Biochemist: What surface does the binder cover on this bacterial phosphoesterase? Here are the sequences.

Target: MLLGIISDTHLGPPIGAGLPDWIGEAFAGVDLILHAGDIESDGLLLELEAIAPVQAVRGNCDVDLPALPITRAIPVPGYGLILMAHRPDDALRSLMTGVRGIIHGHTHRAEFRTHTTPWVLNPGSPTKPRGGGKPSVALLTVIGEEVQAAFRFRPGSADE

Starting binder: MEKLGEKDMDGLIVLMDLWIEDSFDDIKEAGDPDSKENLEETRQRLFDNIEHMKSRLSPELFEKFRKSVEESFNESLEKLR

Backbone model:
Amino acid sequence: MLLGIISDTHLGPPIGAGLPDWIGEAFAGVDLILHAGDIESDGLLLELEAIAPVQAVRGNCDVDLPALPITRAIPVPGYGLILMAHRPDDALRSLMTGVRGIIHGHTHRAEFRTHTTPWVLNPGSPTKPRGGGKPSVALLTVIGEEVQAAFRFRPGSADE
Amino acid sequence: MEKLGEKDMDGLIVLMDLWIEDSFDDIKEAGDPDSKENLEETRQRLFDNIEHMKSRLSPELFEKFRKSVEESFNESLEKLR
Repeated sequence: MLLGIISDTHLGPPIGAGLPDWIGEAFAGVDLILHAGDIESDGLLLELEAIAPVQAVRGNCDVDLPALPITRAIPVPGYGLILMAHRPDDALRSLMTGVRGIIHGHTHRAEFRTHTTPWVLNPGSPTKPRGGGKPSVALLTVIGEEVQAAFRFRPGSADE
Repeated sequence: MEKLGEKDMDGLIVLMDLWIEDSFDDIKEAGDPDSKENLEETRQRLFDNIEHMKSRLSPELFEKFRKSVEESFNESLEKLR
């Protein structure tokens, strides 16, 4: 199963240029897209839905998206549950036995922590990276009991 | 809500450590006077997060959780000074 992981896009209405092409290319062929919050527009969710089914959580900046849940538990067949929340303490409050991995956003820092159970993934921000990072999304591959993450960066971001 | 056990403790501690790291990074970026207000809000949220876990853990596991989290918070607080 291949998952597209994105967070902190901060693309509020109106979206003049739409979803950046490099994100569409990075998510080509994914089975599911997970958005860990700070979306800021329904338009962005619709553009992501054109690539694959989308599940999203509400971030701090999503005041106009009150229908989004604070947390989601994502069942991955043959693997287990992945818990998604925008902030780590929202994930804390929804943690349940059997969660294998945690996806969050908020900090705009791309990071994959594999030394813990559950593992923790933050895809960073494709528009507003922090901590000297590059604009990023992540791909999460789940095969049997194994999980791998790979970050994808905006082309040319090293010079900006 | 489901009680959590010893096997869940690493996940709880990792999430709180991440939240503390994130919160102190936000405090540093805000600067004075907003950093002072943000620290006060963070202390209150720390308390709320710890108290939330009291009903989710055995008394023994709760004390281990609280102690680990408060140590992590105090370490981050010392780095601000």

Structural biologist: It covers a short target helix bearing P88, D89, A91, L92 and R93, the loop through L95, M96 and T97, and neighboring strands and loops from I102 to V120. The minibinder has three helices, and its first two make most of the contacts. Any residue I mention from 87 upward is the target's. All structures and outcomes here are computed, and none comes from an experiment.

Biochemist: The first round is L12F/N49L. What do the original residues touch?

Structural biologist: L12, in helix 1, rests against target L92 and L95, and N49, in helix 2, hydrogen-bonds to D89 and R93. The pair is strongly disfavored by the calculation. F12 keeps the same neighbors, but L49 touches only L92. Leucine cannot make those hydrogen bonds, a likely cost, though the larger ring may also crowd the interface.

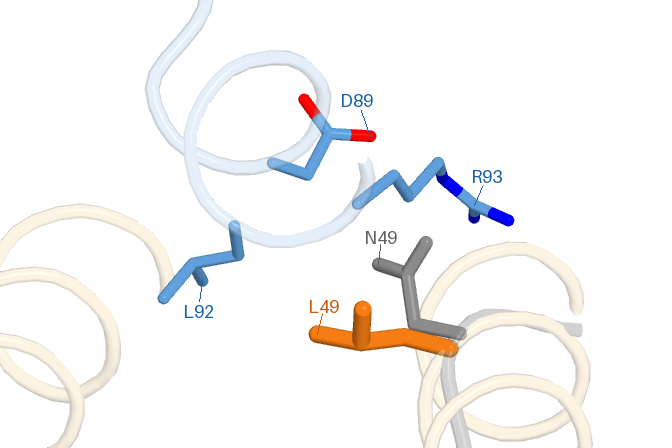
N49L near target D89, L92 and R93, with the old side chain gray, the new one orange and target residues blue. These views use one predicted model apiece and draw its polar contacts as dashes; the description keeps to bonds found in a majority of the models.

Biochemist: What about D8Q/G11A?

Structural biologist: In helix 1, D8 hydrogen-bonds to target T97, while G11 only grazes L95, T117 and P118. These changes are predicted to strengthen binding, and this design becomes the reference. Q8 now lies against L95, A11 meets P118, and binder E2 settles against T97. Alanine plausibly fills a small gap and steadies the helix, but I cannot separate its contribution from glutamine's.

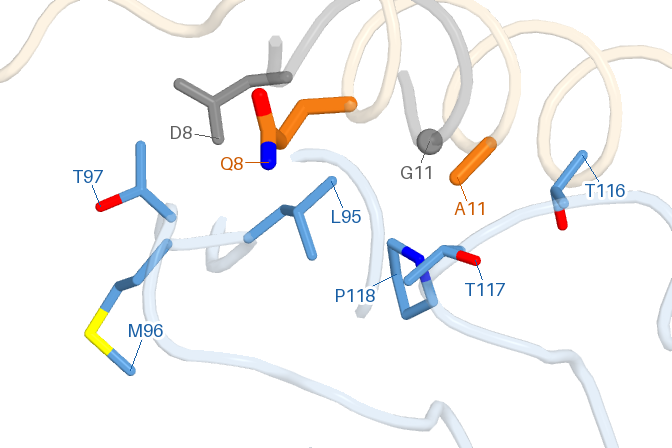
D8Q/G11A among target L95, M96, T97, T116, T117 and P118.

Biochemist: How does K7N/D10T/M53K compare with that reference?

Structural biologist: K7 and D10 skim target T117 and T116, and M53, in helix 2, leans on L92. The variant is a much poorer predicted binder. T10 sits closer against T116, and K53 hydrogen-bonds to the L92 backbone. Bringing a charge beside that hydrophobic residue may cost more than the bond returns.

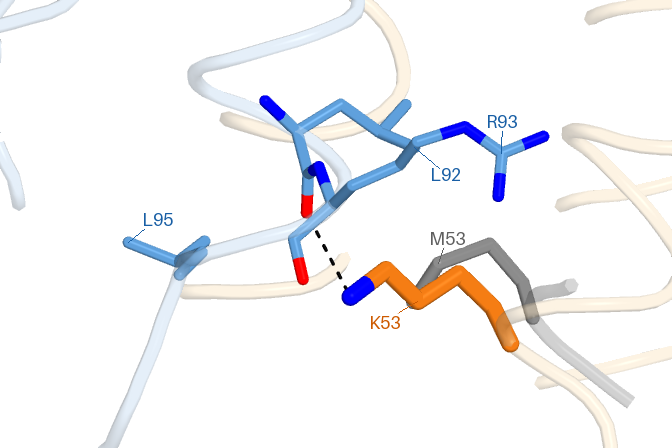
M53K beside target L92, R93 and L95.

Biochemist: And E2K/R45I?

Structural biologist: E2, in the opening loop, hydrogen-bonds to target T97. R45, in helix 2, forms salt bridges with D89 and D90 but sits near R87 and R93. Predicted affinity is essentially unchanged, so the reference stays. K2 hardly reaches T97, and I45 has no lasting contact. Perhaps losing the repulsion offsets losing the attraction.

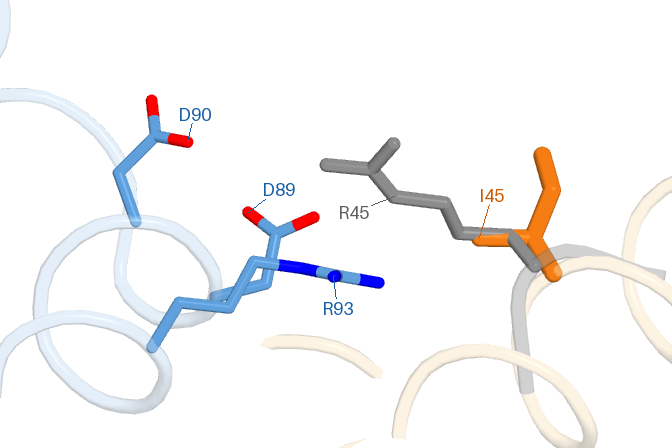
R45I near target D89, D90 and R93.

Biochemist: Next comes L4E/L18R/F65G.

Structural biologist: L4, in the opening loop, covers target L95 and M96. L18, in helix 1, nestles among P88, H104 and R113, and F65, in helix 3, touches L92. The set is expected to reduce affinity sharply. The binder cannot be placed reliably, so new contacts are unknown. Replacing hydrophobic side chains with charges and a glycine could damage both interface and fold.

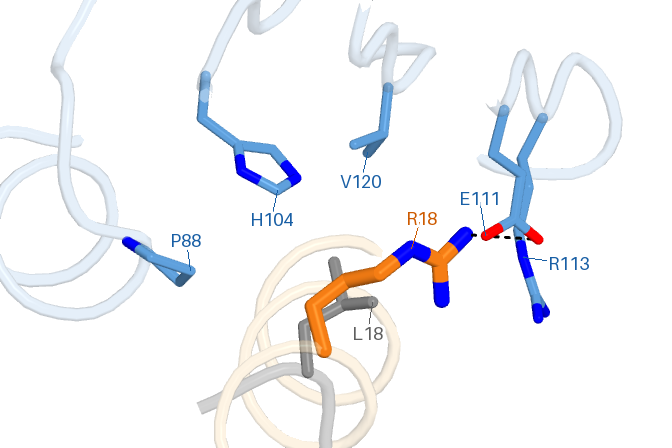
L18R with target P88, H104, E111, R113 and V120.

Biochemist: What happens with E2I/K3Y/D22L?

Structural biologist: E2 bonds to target T97, which K3 only brushes. D22, in helix 1, hydrogen-bonds to H106 and touches T107. The combination is computed to be unfavorable. I2 lets go of T97, Y3 stays marginal, and L22 contacts P88, H106 and T107 without the hydrogen bond. That added nonpolar contact may not compensate for the polar ones lost.

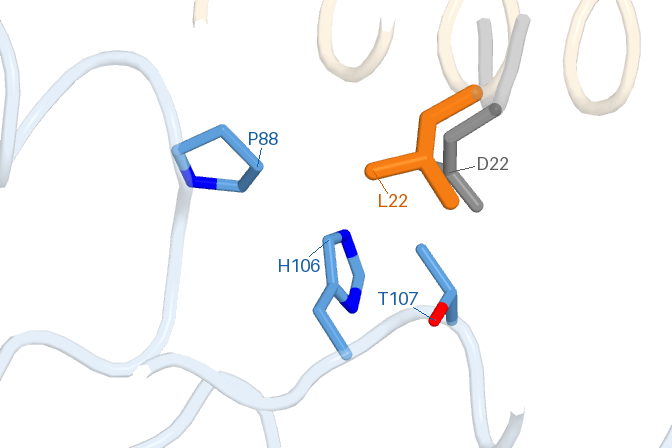
D22L beside target P88, H106 and T107.

Biochemist: Then A11K/L15M, a helical turn apart?

Structural biologist: A11 faces target P118, and L15 sits amid P88, A91, L92 and I102. Together the changes are predicted to weaken binding greatly. No trustworthy placement emerges. I suspect lysine is too long for a space that suits alanine, though methionine may also fit the hydrophobic patch less well.

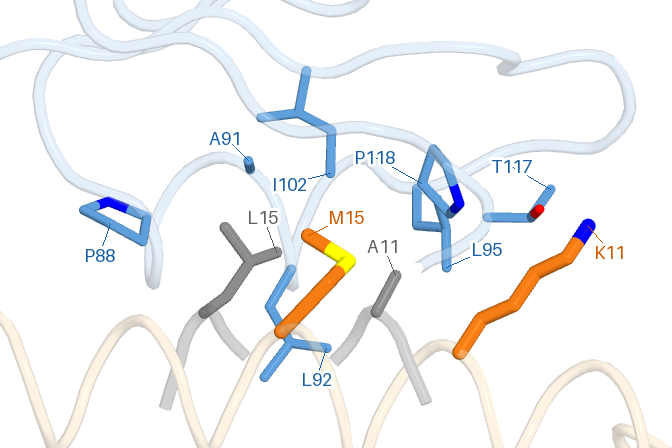
L15M and A11K among target P88, A91, L92, L95, I102, T117 and P118.

Biochemist: Where does L18I/N49H/H52F lead?

Structural biologist: L18 contacts target P88, H104 and R113. In helix 2, N49 bonds to D89 and R93, and H52 lies against R93. This set is favored by the calculation and becomes the reference, retaining Q8 and A11. I18 keeps the same partners, H49 preserves the hydrogen bonds while also resting on R93, and F52 stays against R93. Flat rings suit an arginine, which may explain the gain, but no change is isolated.

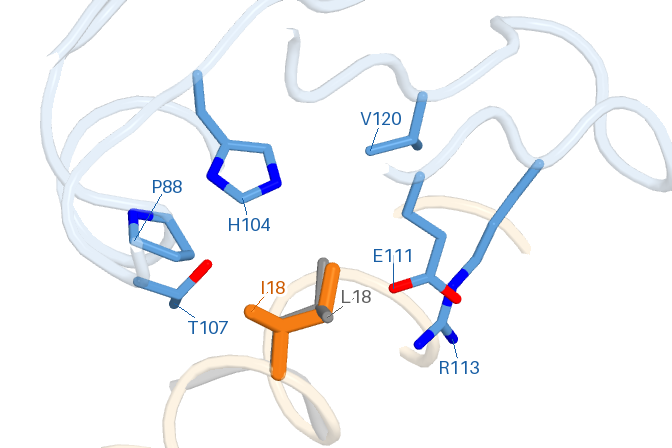
L18I among target P88, H104, T107, E111, R113 and V120.

Biochemist: How about L12V/V14L/D25E, all in helix 1?

Structural biologist: L12 touches target L92 and L95, V14 touches V120, and D25 pairs with R109. The calculation finds little difference, and the reference stands. V12 loses L95, L14 adds R113 and T116, and E25 keeps the salt bridge. Gains and losses in packing may cancel.

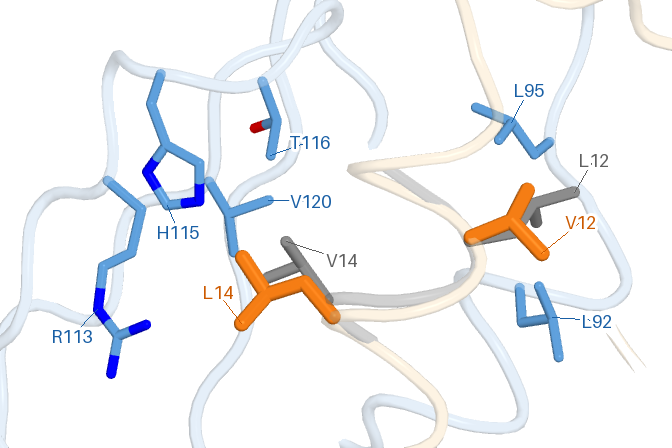
V14L and L12V with target L92, L95, R113, H115, T116 and V120.

Biochemist: And L12V/W19I/D25E?

Structural biologist: L12 and D25 start with those same partners, while W19, in helix 1, lies against target D89 and hydrogen-bonds to it. Expected affinity stays about level, so nothing is adopted. V12 and E25 behave as before, and I19 contacts P88 and D89 without the bond. Nonpolar contact apparently can stand in for it.

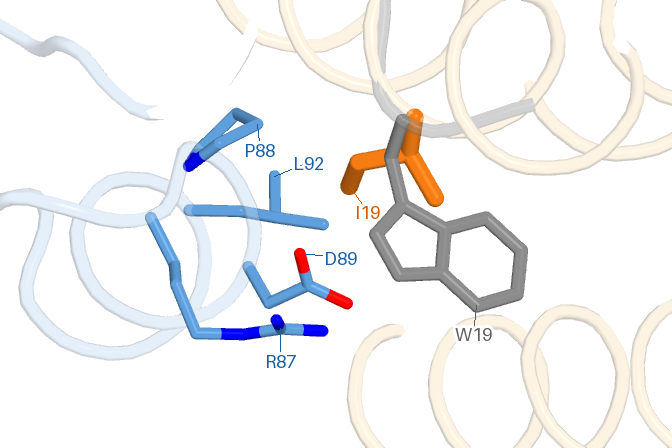
W19I near target R87, P88, D89 and L92.

Biochemist: What does D22N/D48S do?

Structural biologist: D22 bonds to target H106 and touches T107, and D48, in helix 2, just reaches R93. The pair is computed to be about neutral and is not kept. N22 retains the same contacts, suggesting that hydrogen bonding matters more than charge there. S48 gains hydrogen bonds to R93 with no evident benefit.

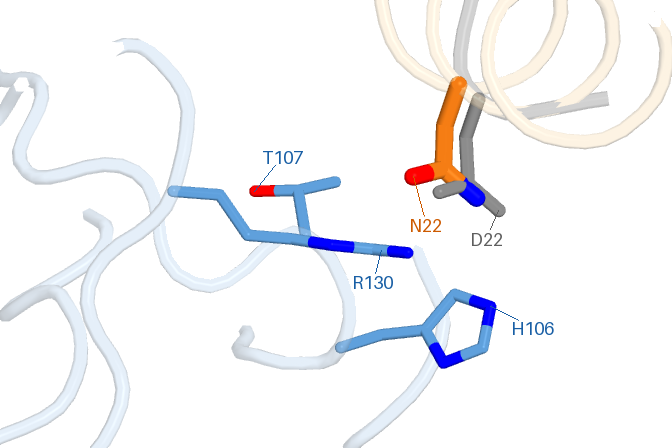
D22N with target H106, T107 and R130.

Biochemist: Now L4E/D10E/R56T.

Structural biologist: L4 covers target L95 and M96, D10 grazes T116, and R56, in helix 2, bonds to the L95 backbone. The calculation heavily disfavors this variant. E10 remains peripheral, E4 and T56 lose steady contact, and E2 comes off T97. The opening loop probably loses a hydrophobic anchor, while threonine seems too short to reach the backbone.

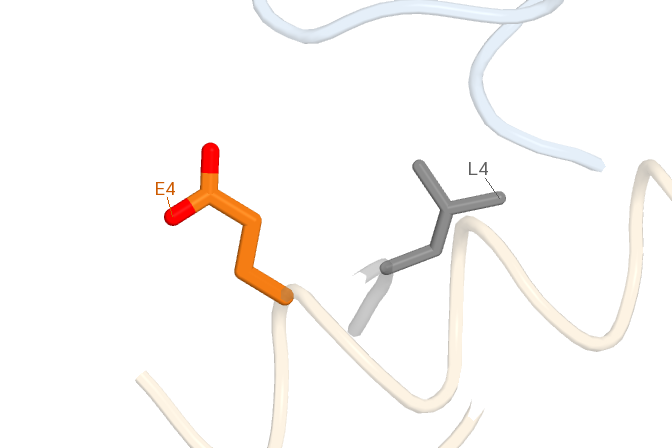
L4E, with the old binder laid onto the new pose and no target residue near enough to draw.

Biochemist: What if V14L/W19I are combined?

Structural biologist: V14 rests on target V120, and W19 bonds to D89. The result is neither a better nor a poorer predicted binder, and the reference holds. L14 adds R113 and T116, and I19 meets P88 and D89, but I18 loses R113 and M53 loses L92. Contacts seem to be redistributed without net gain.

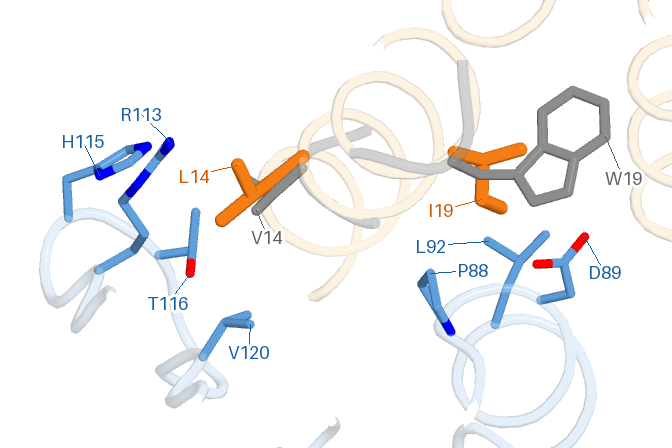
V14L/W19I among target P88, D89, L92, R113, H115, T116 and V120.

Biochemist: And W19T/F52Q?

Structural biologist: W19 lies against target D89, and F52 against R93. A large drop in affinity is expected. T19 scarcely reaches P88 and D89, Q52 still touches R93, and H49 loses its hydrogen bonds. Since isoleucine is tolerated at 19, the trouble may be threonine's smaller, more polar side chain, the missing ring at 52, or both.

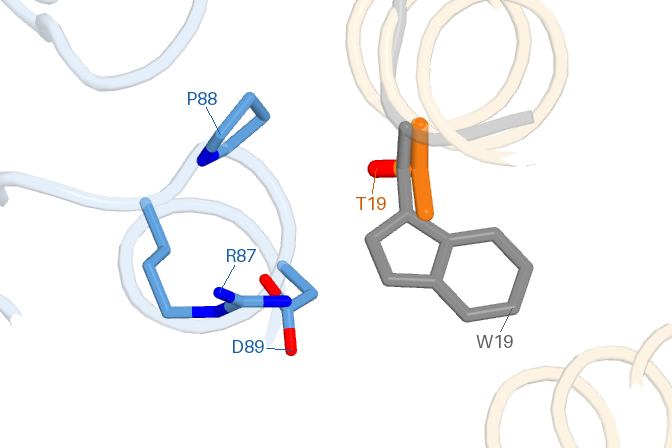
W19T beside target R87, P88 and D89.

Biochemist: What of F52K/M53W, in helix 2?

Structural biologist: F52 contacts target R93, and M53 contacts L92. The pair is computed to be highly unfavorable. K52 puts a positive charge near R93. W53 still touches L92, but L4, Q8 and L15 each lose contact with a partner. Repulsion and extra bulk could both be displacing the binder.

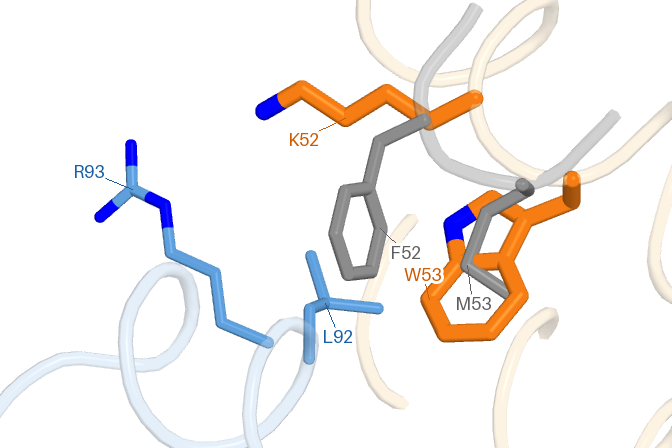
F52K/M53W against target L92 and R93.

Biochemist: How does L4N/D10M fare?

Structural biologist: L4 rests on target L95 and M96, and D10 skims T116. Binding is predicted to weaken markedly. M10 stays marginal, N4 has no stable partner, and E2 again leaves T97. The resemblance to L4E suggests that this spot needs a hydrophobic side chain, although position 10 also changes in both rounds where the loop lets go.

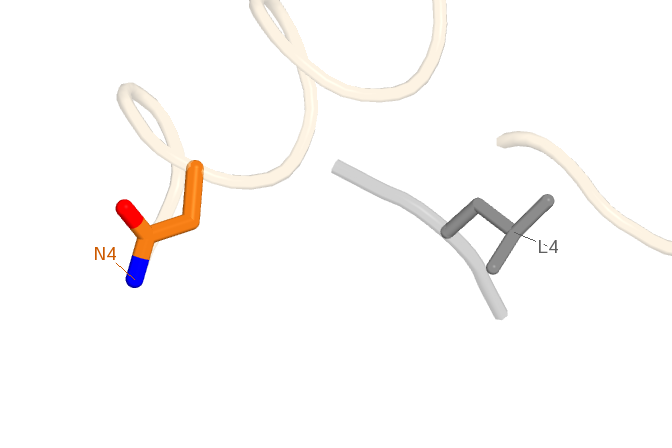
L4N, with the old binder overlaid on the new pose and no target residue close enough to show.

Biochemist: Next is L12P/D22N.

Structural biologist: L12 sits against target L92 and L95, and D22 against H106 and T107. This is a poorer predicted binder. Both replacements keep their partners, though Q8 loses L95. Because D22N appears in a neutral round, I suspect the proline, which lacks the backbone NH that a helix uses for hydrogen bonding.

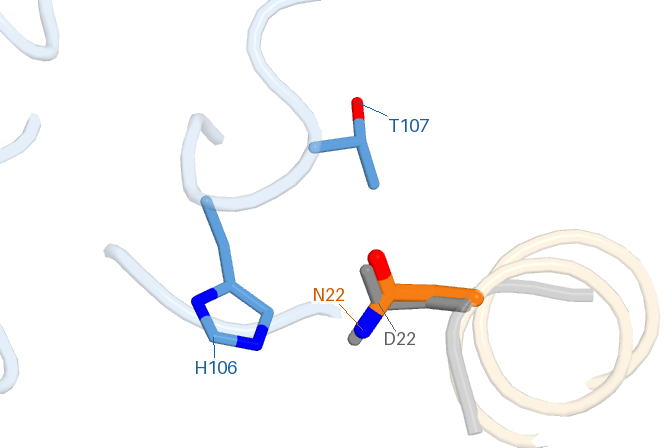
D22N next to target H106 and T107.

Biochemist: And A11P/E29K/R56K?

Structural biologist: A11 touches target P118, E29 in helix 1 has no regular partner, and R56 bonds to the L95 backbone. These changes are expected to reduce affinity. P11 contacts T116 and P118, K29 approaches the positive R130, and K56 loses the backbone bond. Helix strain, repulsion and the missing bond are all plausible causes.

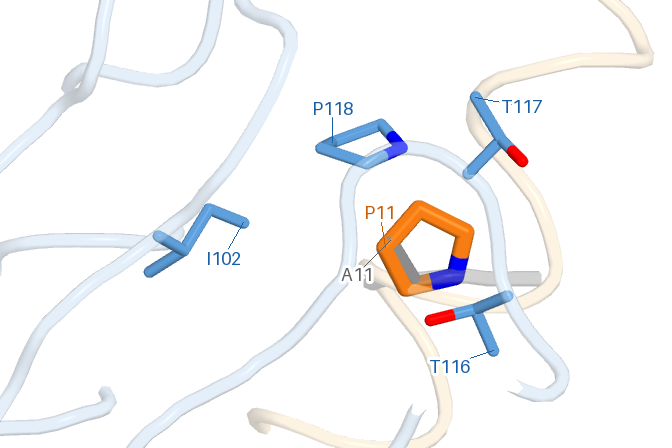
A11P among target I102, T116, T117 and P118.

Biochemist: Which design comes out best overall?

Structural biologist: The reference carrying D8Q/G11A/L18I/N49H/H52F. It is a far better predicted binder than the start, and its interface is modelled with confidence.

Final binder: MEKLGEKQMDALIVLMDIWIEDSFDDIKEAGDPDSKENLEETRQRLFDHIEFMKSRLSPELFEKFRKSVEESFNESLEKLR

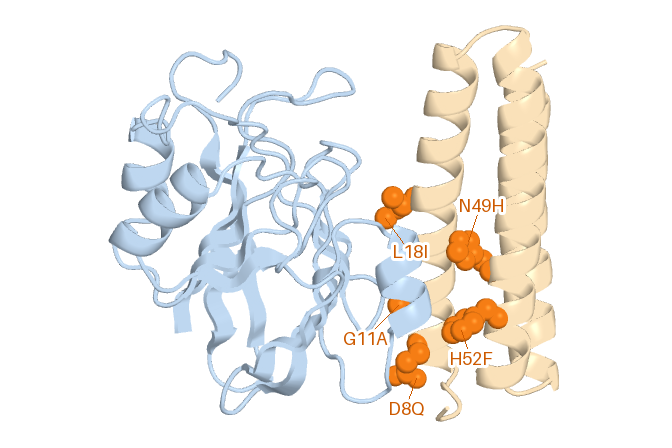
The whole final complex, with the target pale blue, the binder pale orange and side chains that differ from the start as orange spheres.

Biochemist: So what does this target want from a binder?

Structural biologist: The predictions favor hydrophobic coverage of target P88, L92, L95, M96 and I102, supplied by binder L4, L12, L15, M16, I18, M53 and F65. They favor a small alanine at 11 facing P118, with glutamine at 8 against L95. Around target D89 and R93, they favor histidine at 49 for hydrogen bonds, phenylalanine at 52, and tryptophan or isoleucine at 19. At the rim, they favor a hydrogen-bonding residue at 22 for H106, an acid at 25 for R109, and arginine at 56 for the L95 backbone.

Because changes always come in groups, single-position lessons are inferences. With that caveat, the predictions argue against polar residues at 4, charges on the hydrophobic patch, much bulkier residues at 11, 12 or 53, lysine beside target arginines, and proline within helix 1.